# Reshaping a nanobody against a YcgL domain

The target is a YcgL domain-containing protein from Gammaproteobacteria: MNCYVYKGAKKDDYYLFLPDEFEESAPPAALPEVILQLLGELSLVVEVELTADRKLPQADVSQVIGDIQSQGFYLQMPKKDMRAEEAQYFN

The starting binder is a nanobody (VHH): EVQLQASGGGFVQPGGSLRLSCAASGANFLLFVVGWFRQAPGKEREFVSAIALFSPTQHYYADSVKGRFTISRDNSKNTVYLQMNSLRAEDTATYYCAWRNLSKDGPSGVYWGQGTQVTVSS

The predicted pose of the binder on its target:
């Protein structure tokens, strides 16, 4: 599977994986607008081919392929945002 | 305002199973991450599992629960589940869910549920 990896201007270390190139004038219908609002202006980082054996630096390739096939995108978050340990400020 | 209802705790023998649920009131949760945490008496709260509500596949587990626990979500019900199988005595703890809004900066974007007790004993 081929995909296009984008970075958003508003969020460091978030990456958006799409099956087709992003066109700002015609965004993919499957991509929720709130994700575009979160990320801001997108810049292409890399075009990559995903296979079951491909190793990605900060993502599980099987999750990326699964999300793209089921919903048309994969949003990679920094590991810290997946752990609510920072929420320990809720005492 | 987000209010959370956690349930499904209880008493179970080793090797048994329990399913925890955490339901959120309100709407517009697509950009949330939901985590499960646990705390045993005299110990620090520890991460158990997390899931992103914008992704059917992005889920994470602490090493101590991998292969035994499964996190899942039903966005139509604003509910996240933790299926706990092959339970052990060391899984005994109060379990907490937390909902983090990725659209907000800082701690005001995180909501905690009330704890639910899980006790694994013969």

The site includes the target's helical stretches at V34–L38, Q63–Q71 and E86–F90, strand residues Y74 and L75, and loop residues such as Y14, P32 and M77. Numbering runs sequentially along each chain, without an antibody scheme. Every complex here is modeled and every binding outcome predicted, not measured.

## Round 1: V110I

Binder V110, in CDR3, rests against target A87. Given V110I, the binder is expected to bind about as well as before. I110 touches target E86 instead, apparently an even trade. The starting sequence remains the working design.

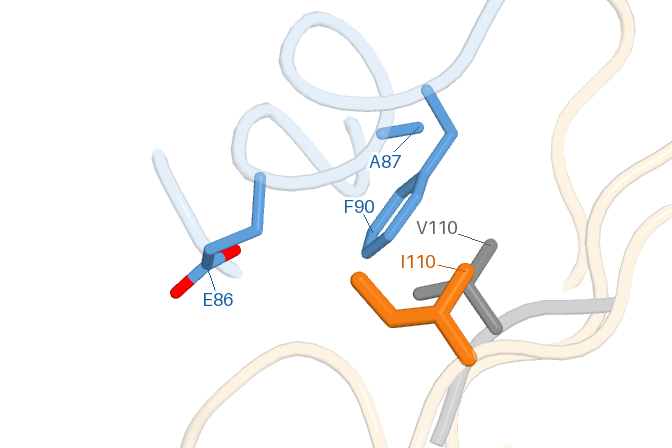
V110I near target E86, A87 and F90, with the old side chain gray, the new one orange and target residues blue. Throughout, dashed lines are the polar contacts of just the one model drawn; the description keeps to bonds found in a majority of the models.

## Round 2: S55W, P107L, V110I

Binder S55 in CDR2 hydrogen-bonds to target D67, while P107 and V110 in CDR3 meet target Y89 and A87. Computationally, the variant compares very unfavorably with the working design and is dropped. It has no reliable placement. Since V110I alone is tolerated, suspicion falls on the bulky tryptophan, the lost proline or both.

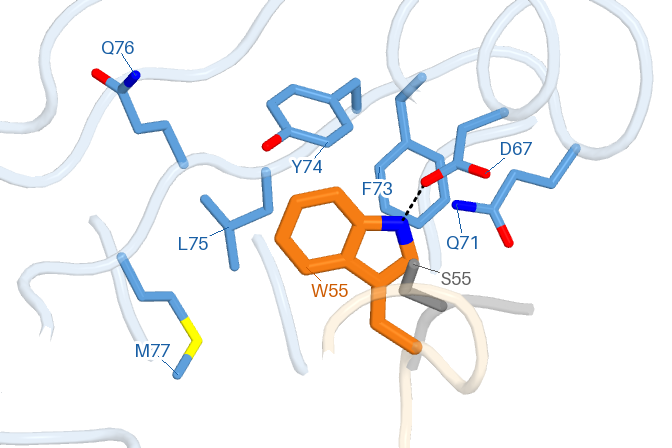
S55W with target D67, Q71 and F73–M77.

## Round 3: S55Y, T57Y, A98I

Binder S55 and T57 both hydrogen-bond to target D67, and T57 also engages target Q63 and G66. Binder A98 grazes target A84. The predicted effect is strongly negative, and the changes are discarded. The binding geometry is uncertain. Tyrosines may be too large for this close polar fit, though A98I could contribute.

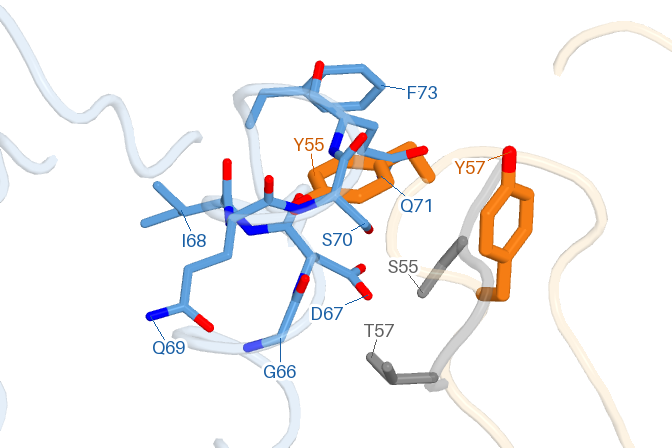
S55Y and T57Y laid onto the earlier design's pose, beside target G66–Q71 and F73.

## Round 4: L31Q

Binder L31, in CDR1, lies against target V34 and L38. The prediction puts L31Q on par with the working design, which stays. Q31 retains only target V34, but binder L30, F54 and L102 pick up target V34, I35 and Y14 respectively, perhaps compensating.

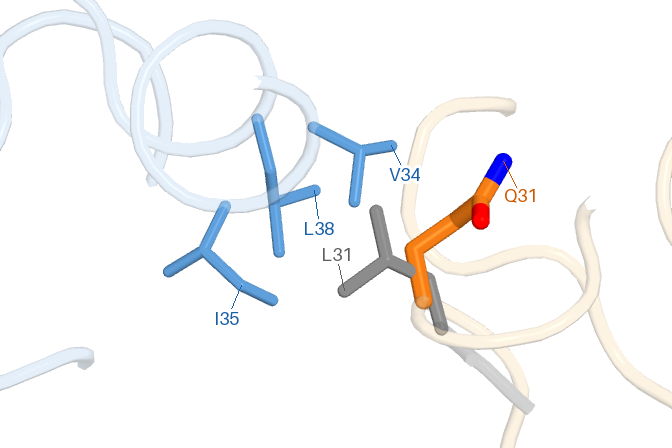
L31Q with target V34, I35 and L38.

## Round 5: L102R

Binder L102, in CDR3, touches target D81. With L102R, the binder is predicted to bind worse, so leucine stays. R102 forms a salt bridge with target D81 and a hydrogen bond to target Y14, but the pose shifts. The new bonds may not repay the cost of stripping water from charged groups.

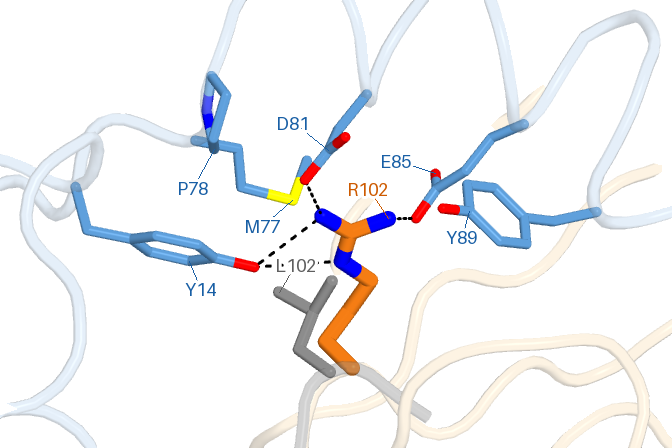
L102R near target Y14, M77 and D81.

## Round 6: Q58V

Binder Q58, in CDR2, leans on target Y74 and hydrogen-bonds to the backbone of target L75. In the model, Q58V compares unfavorably with the working design and is set aside. Valine keeps target Y74 and adds M82, but its side chain cannot hydrogen-bond to the strand, a plausible cause.

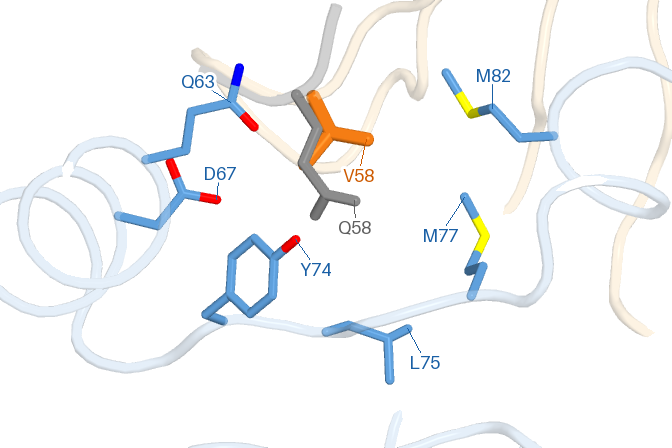
Q58V near target Y74, L75 and M82.

## Round 7: L102G

This change removes the binder side chain that meets target D81. Its predicted effect is negative, and leucine stays. G102 only brushes target K11 and Y14, and the pose shifts. Together with L102R, this suggests that the position suits a substantial nonpolar side chain.

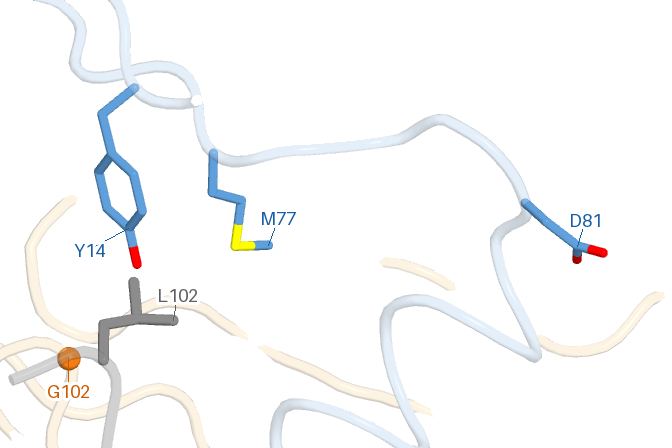
L102G with target Y14, M77 and D81.

## Round 8: L31Y, F54R, H59R

Binder L31 contacts target V34 and L38, and H59 skims target Q63. Binder F54 lies on target L75 and M77, its backbone hydrogen-bonded to target Q71. The variant is predicted to be far looser than the working design and is dropped. No dependable pose emerges. Placing arginine on a hydrophobic patch is a plausible liability, but the changes cannot be separated.

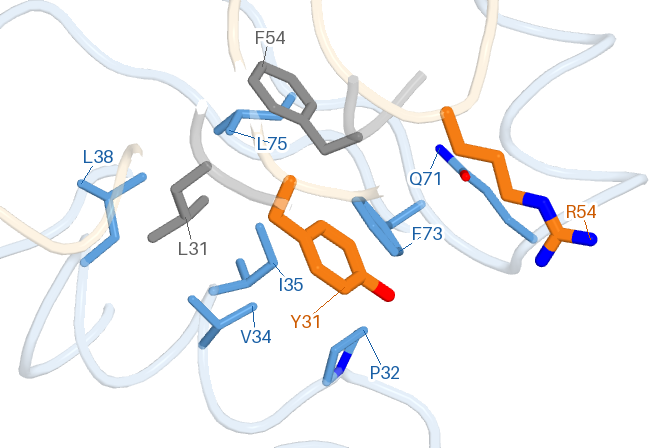
F54R and L31Y with target V34, L38, Q71 and L75.

## Round 9: T57S, Q58E, R100K

Binder T57 engages target Q63, G66 and D67, and Q58 meets target Y74 and L75. Binder R100, in CDR3, forms a salt bridge with target E86 and hydrogen-bonds to the target's R83 backbone. Given these changes, the binder is expected to bind much worse, so none advances.

The pose shifts, E58 pairs with target K79, and K100 meets target F90. S57 keeps target D67 but loses G66 and the hydrogen bonds to Q63, while binder S55 leaves D67. Disruption of this CDR2 network may outweigh the new salt bridge.

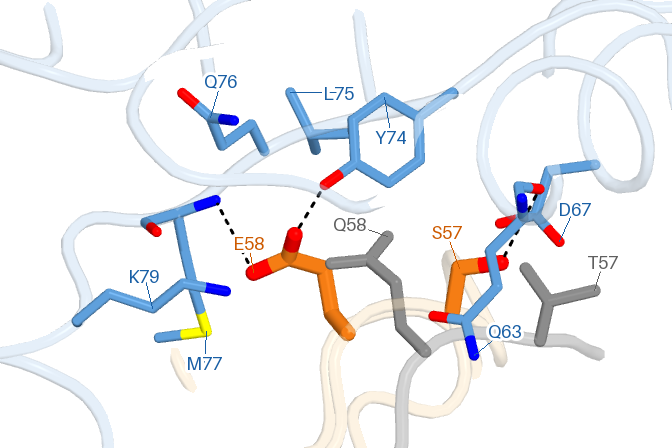
Q58E and T57S near target Q63, D67, Y74 and K79.

## Round 10: P56R

Binder P56, in CDR2, sits against target D67. Computationally, P56R binds comparably to the working design, which is retained. R56 hydrogen-bonds to target D67 through its backbone, while binder T57 loses part of its hold on that residue. The gains and losses seem to cancel.

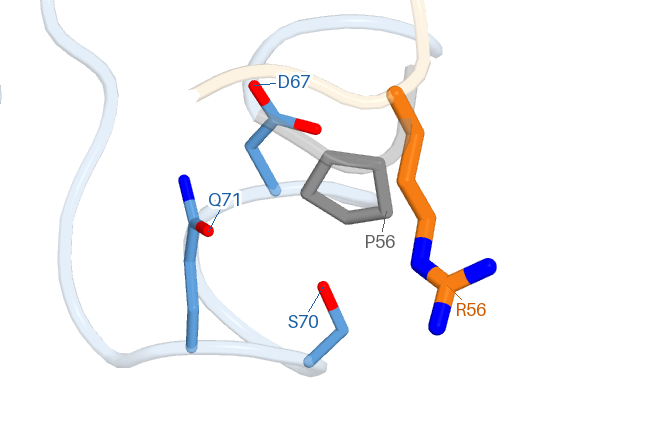
P56R with target D67, S70 and Q71.

## Round 11: R100K

Binder R100, which bonds to target E86 and the R83 backbone, now changes alone. The predicted effect is positive, and R100K enters the working design. K100 forms a salt bridge with target D81, touches A84 and hydrogen-bonds to the E85 backbone. The slimmer lysine may fit this acidic stretch better, despite the like charge of nearby target K80. Round 9's loss therefore probably owes more to its CDR2 changes.

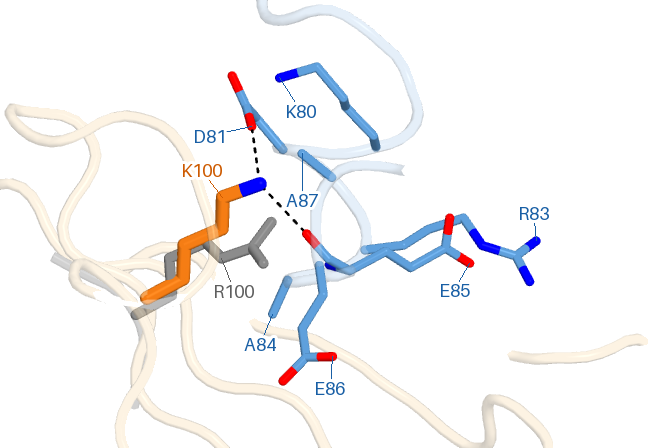
R100K near target K80, D81 and A84–E86.

## Round 12: L31Y, S55T, V110I

In the working design, binder L31 contacts target V34, I35 and L38, S55 bonds to target D67, and V110 touches target E86. The prediction is a far looser binder, and the changes are dropped. Y31 keeps only target V34, T55 loses the hydrogen bond, and I110 meets target A87 and F90. Binder P56 and T57 lose contacts too. L31Q gives up similar packing without penalty, so a disturbed CDR2 is the likelier, though unproven, cause.

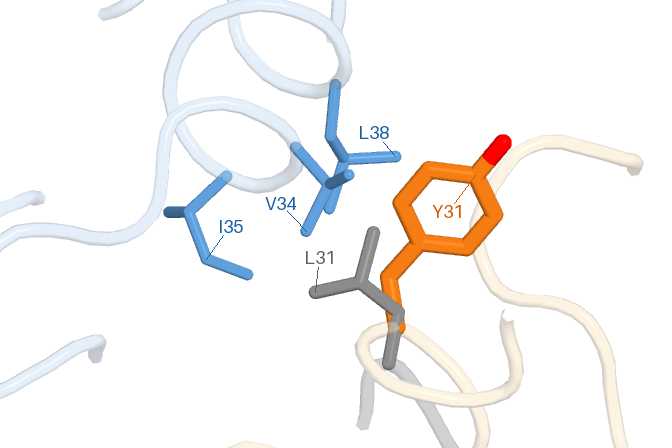
L31Y with target V34, I35 and L38.

## Round 13: A50V

Binder A50, in CDR2, touches target R83. With A50V, the binder is predicted to bind worse, so alanine stays. V50 meets target M82 and the pose shifts, separating binder V33, F37 and P56 from target A84, E85 and Q71 respectively. There may be little room for a branched side chain.

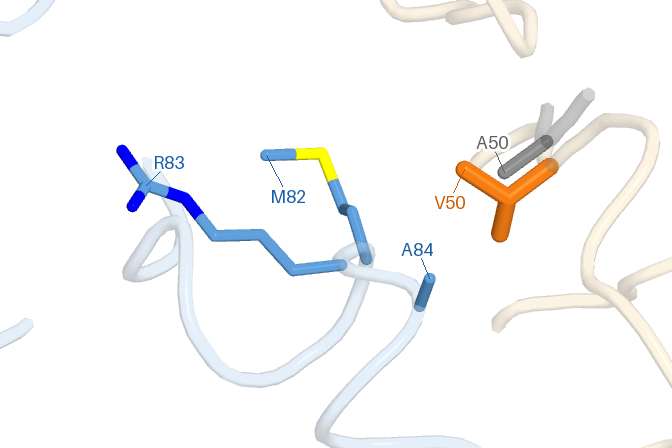
A50V with target M82, R83 and A84.

## Round 14: S103F

Binder S103, in CDR3, makes glancing contact with target L38. In the model, S103F compares unfavorably with the working design and is set aside. The ring reaches target V34, Q37 and L38, but binder V33, F37 and A50 lose target A84, E85 and R83 respectively. In this background, the local gain seems to cost packing elsewhere.

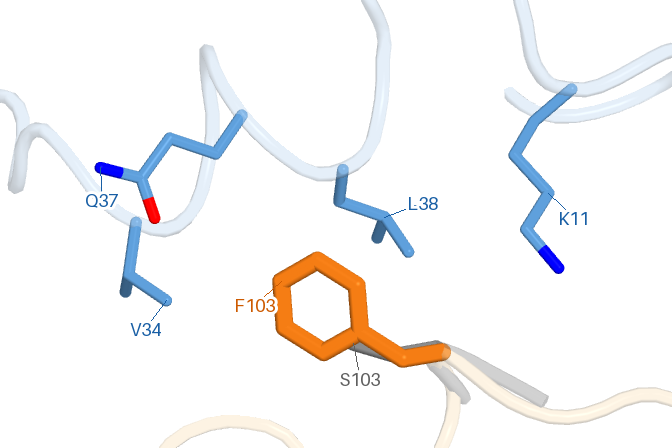
S103F with target K11, V34, Q37 and L38.

## Round 15: L30F

Binder L30, in CDR1, rests on target P32. The predicted effect of L30F is positive, and it joins R100K in the working design. F30 keeps target P32 and extends over V34 and I35. The broader ring probably buries more hydrophobic surface without disturbing other contacts.

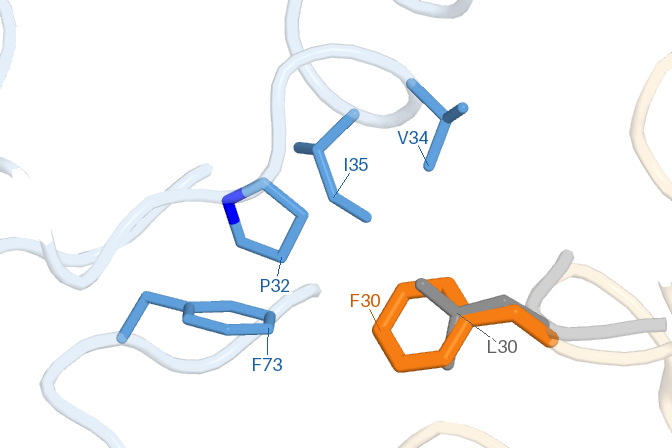
L30F with target P32, V34, I35 and F73.

## Round 16: A52F, A98P, S103F

Binder A52, A98 and S103 lightly touch target M77, A84 and L38 respectively. The variant is predicted to bind more tightly and becomes the working design.

F52 lies against target M77 and Y89, P98 against F90, and F103 against V34, Q37 and L38. The pose shifts, bringing binder V33 onto target F90 and binder F37 onto target A87. This arrangement may accommodate F103 better than round 14's does, but no single change can take the credit.

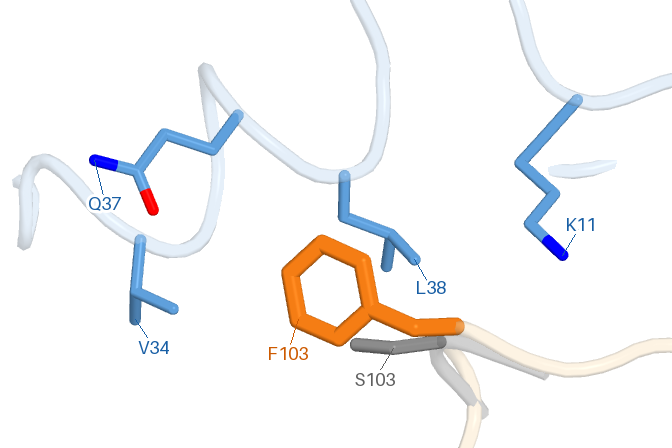
S103F beside target K11, V34, Q37 and L38.

## The resulting design

The best design overall carries L30F, A52F, A98P, R100K and S103F: EVQLQASGGGFVQPGGSLRLSCAASGANFFLFVVGWFRQAPGKEREFVSAIFLFSPTQHYYADSVKGRFTISRDNSKNTVYLQMNSLRAEDTATYYCPWKNLFKDGPSGVYWGQGTQVTVSS

It is predicted to bind far better than the start, with a confidently modeled interface.

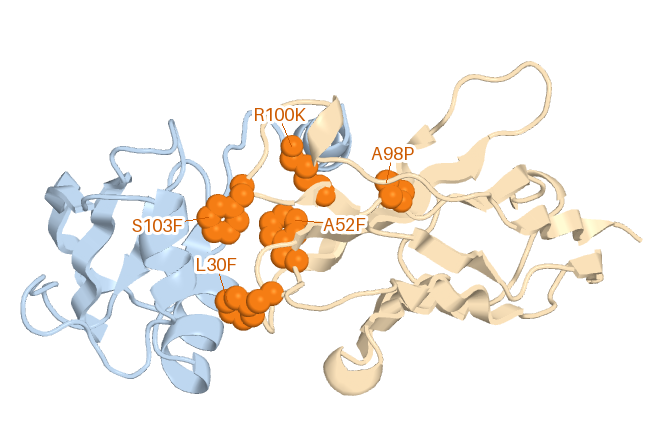
The final complex, target pale blue and binder pale orange, with side chains that differ from the start as orange spheres.

## What this target wants

The predictions favor broad hydrophobic coverage. Binder F30, L31 and F103 cover the target's P32–L38 patch, although position 31 also tolerates glutamine. Binder F52, F54 and L102 meet target M77, while binder V33, F37, P98 and V110 gather around target F90. Lysine is favored over arginine at binder position 100, though it ends up against target F90, so its earlier salt bridge appears dispensable.

The models also favor a compact polar CDR2, with binder S55 and T57 bonded to target D67, and binder Q58 bonded to the target's Y74–L75 strand. Every variant altering S55 or T57 fares much worse in prediction, though always alongside other changes.

The predictions argue against valine at binder positions 50 and 58, arginine or glycine at 102, and S103F on its own. Added salt bridges do not ensure a gain, and a large hydrophobic side chain is favored only when the rest of the interface can accommodate it.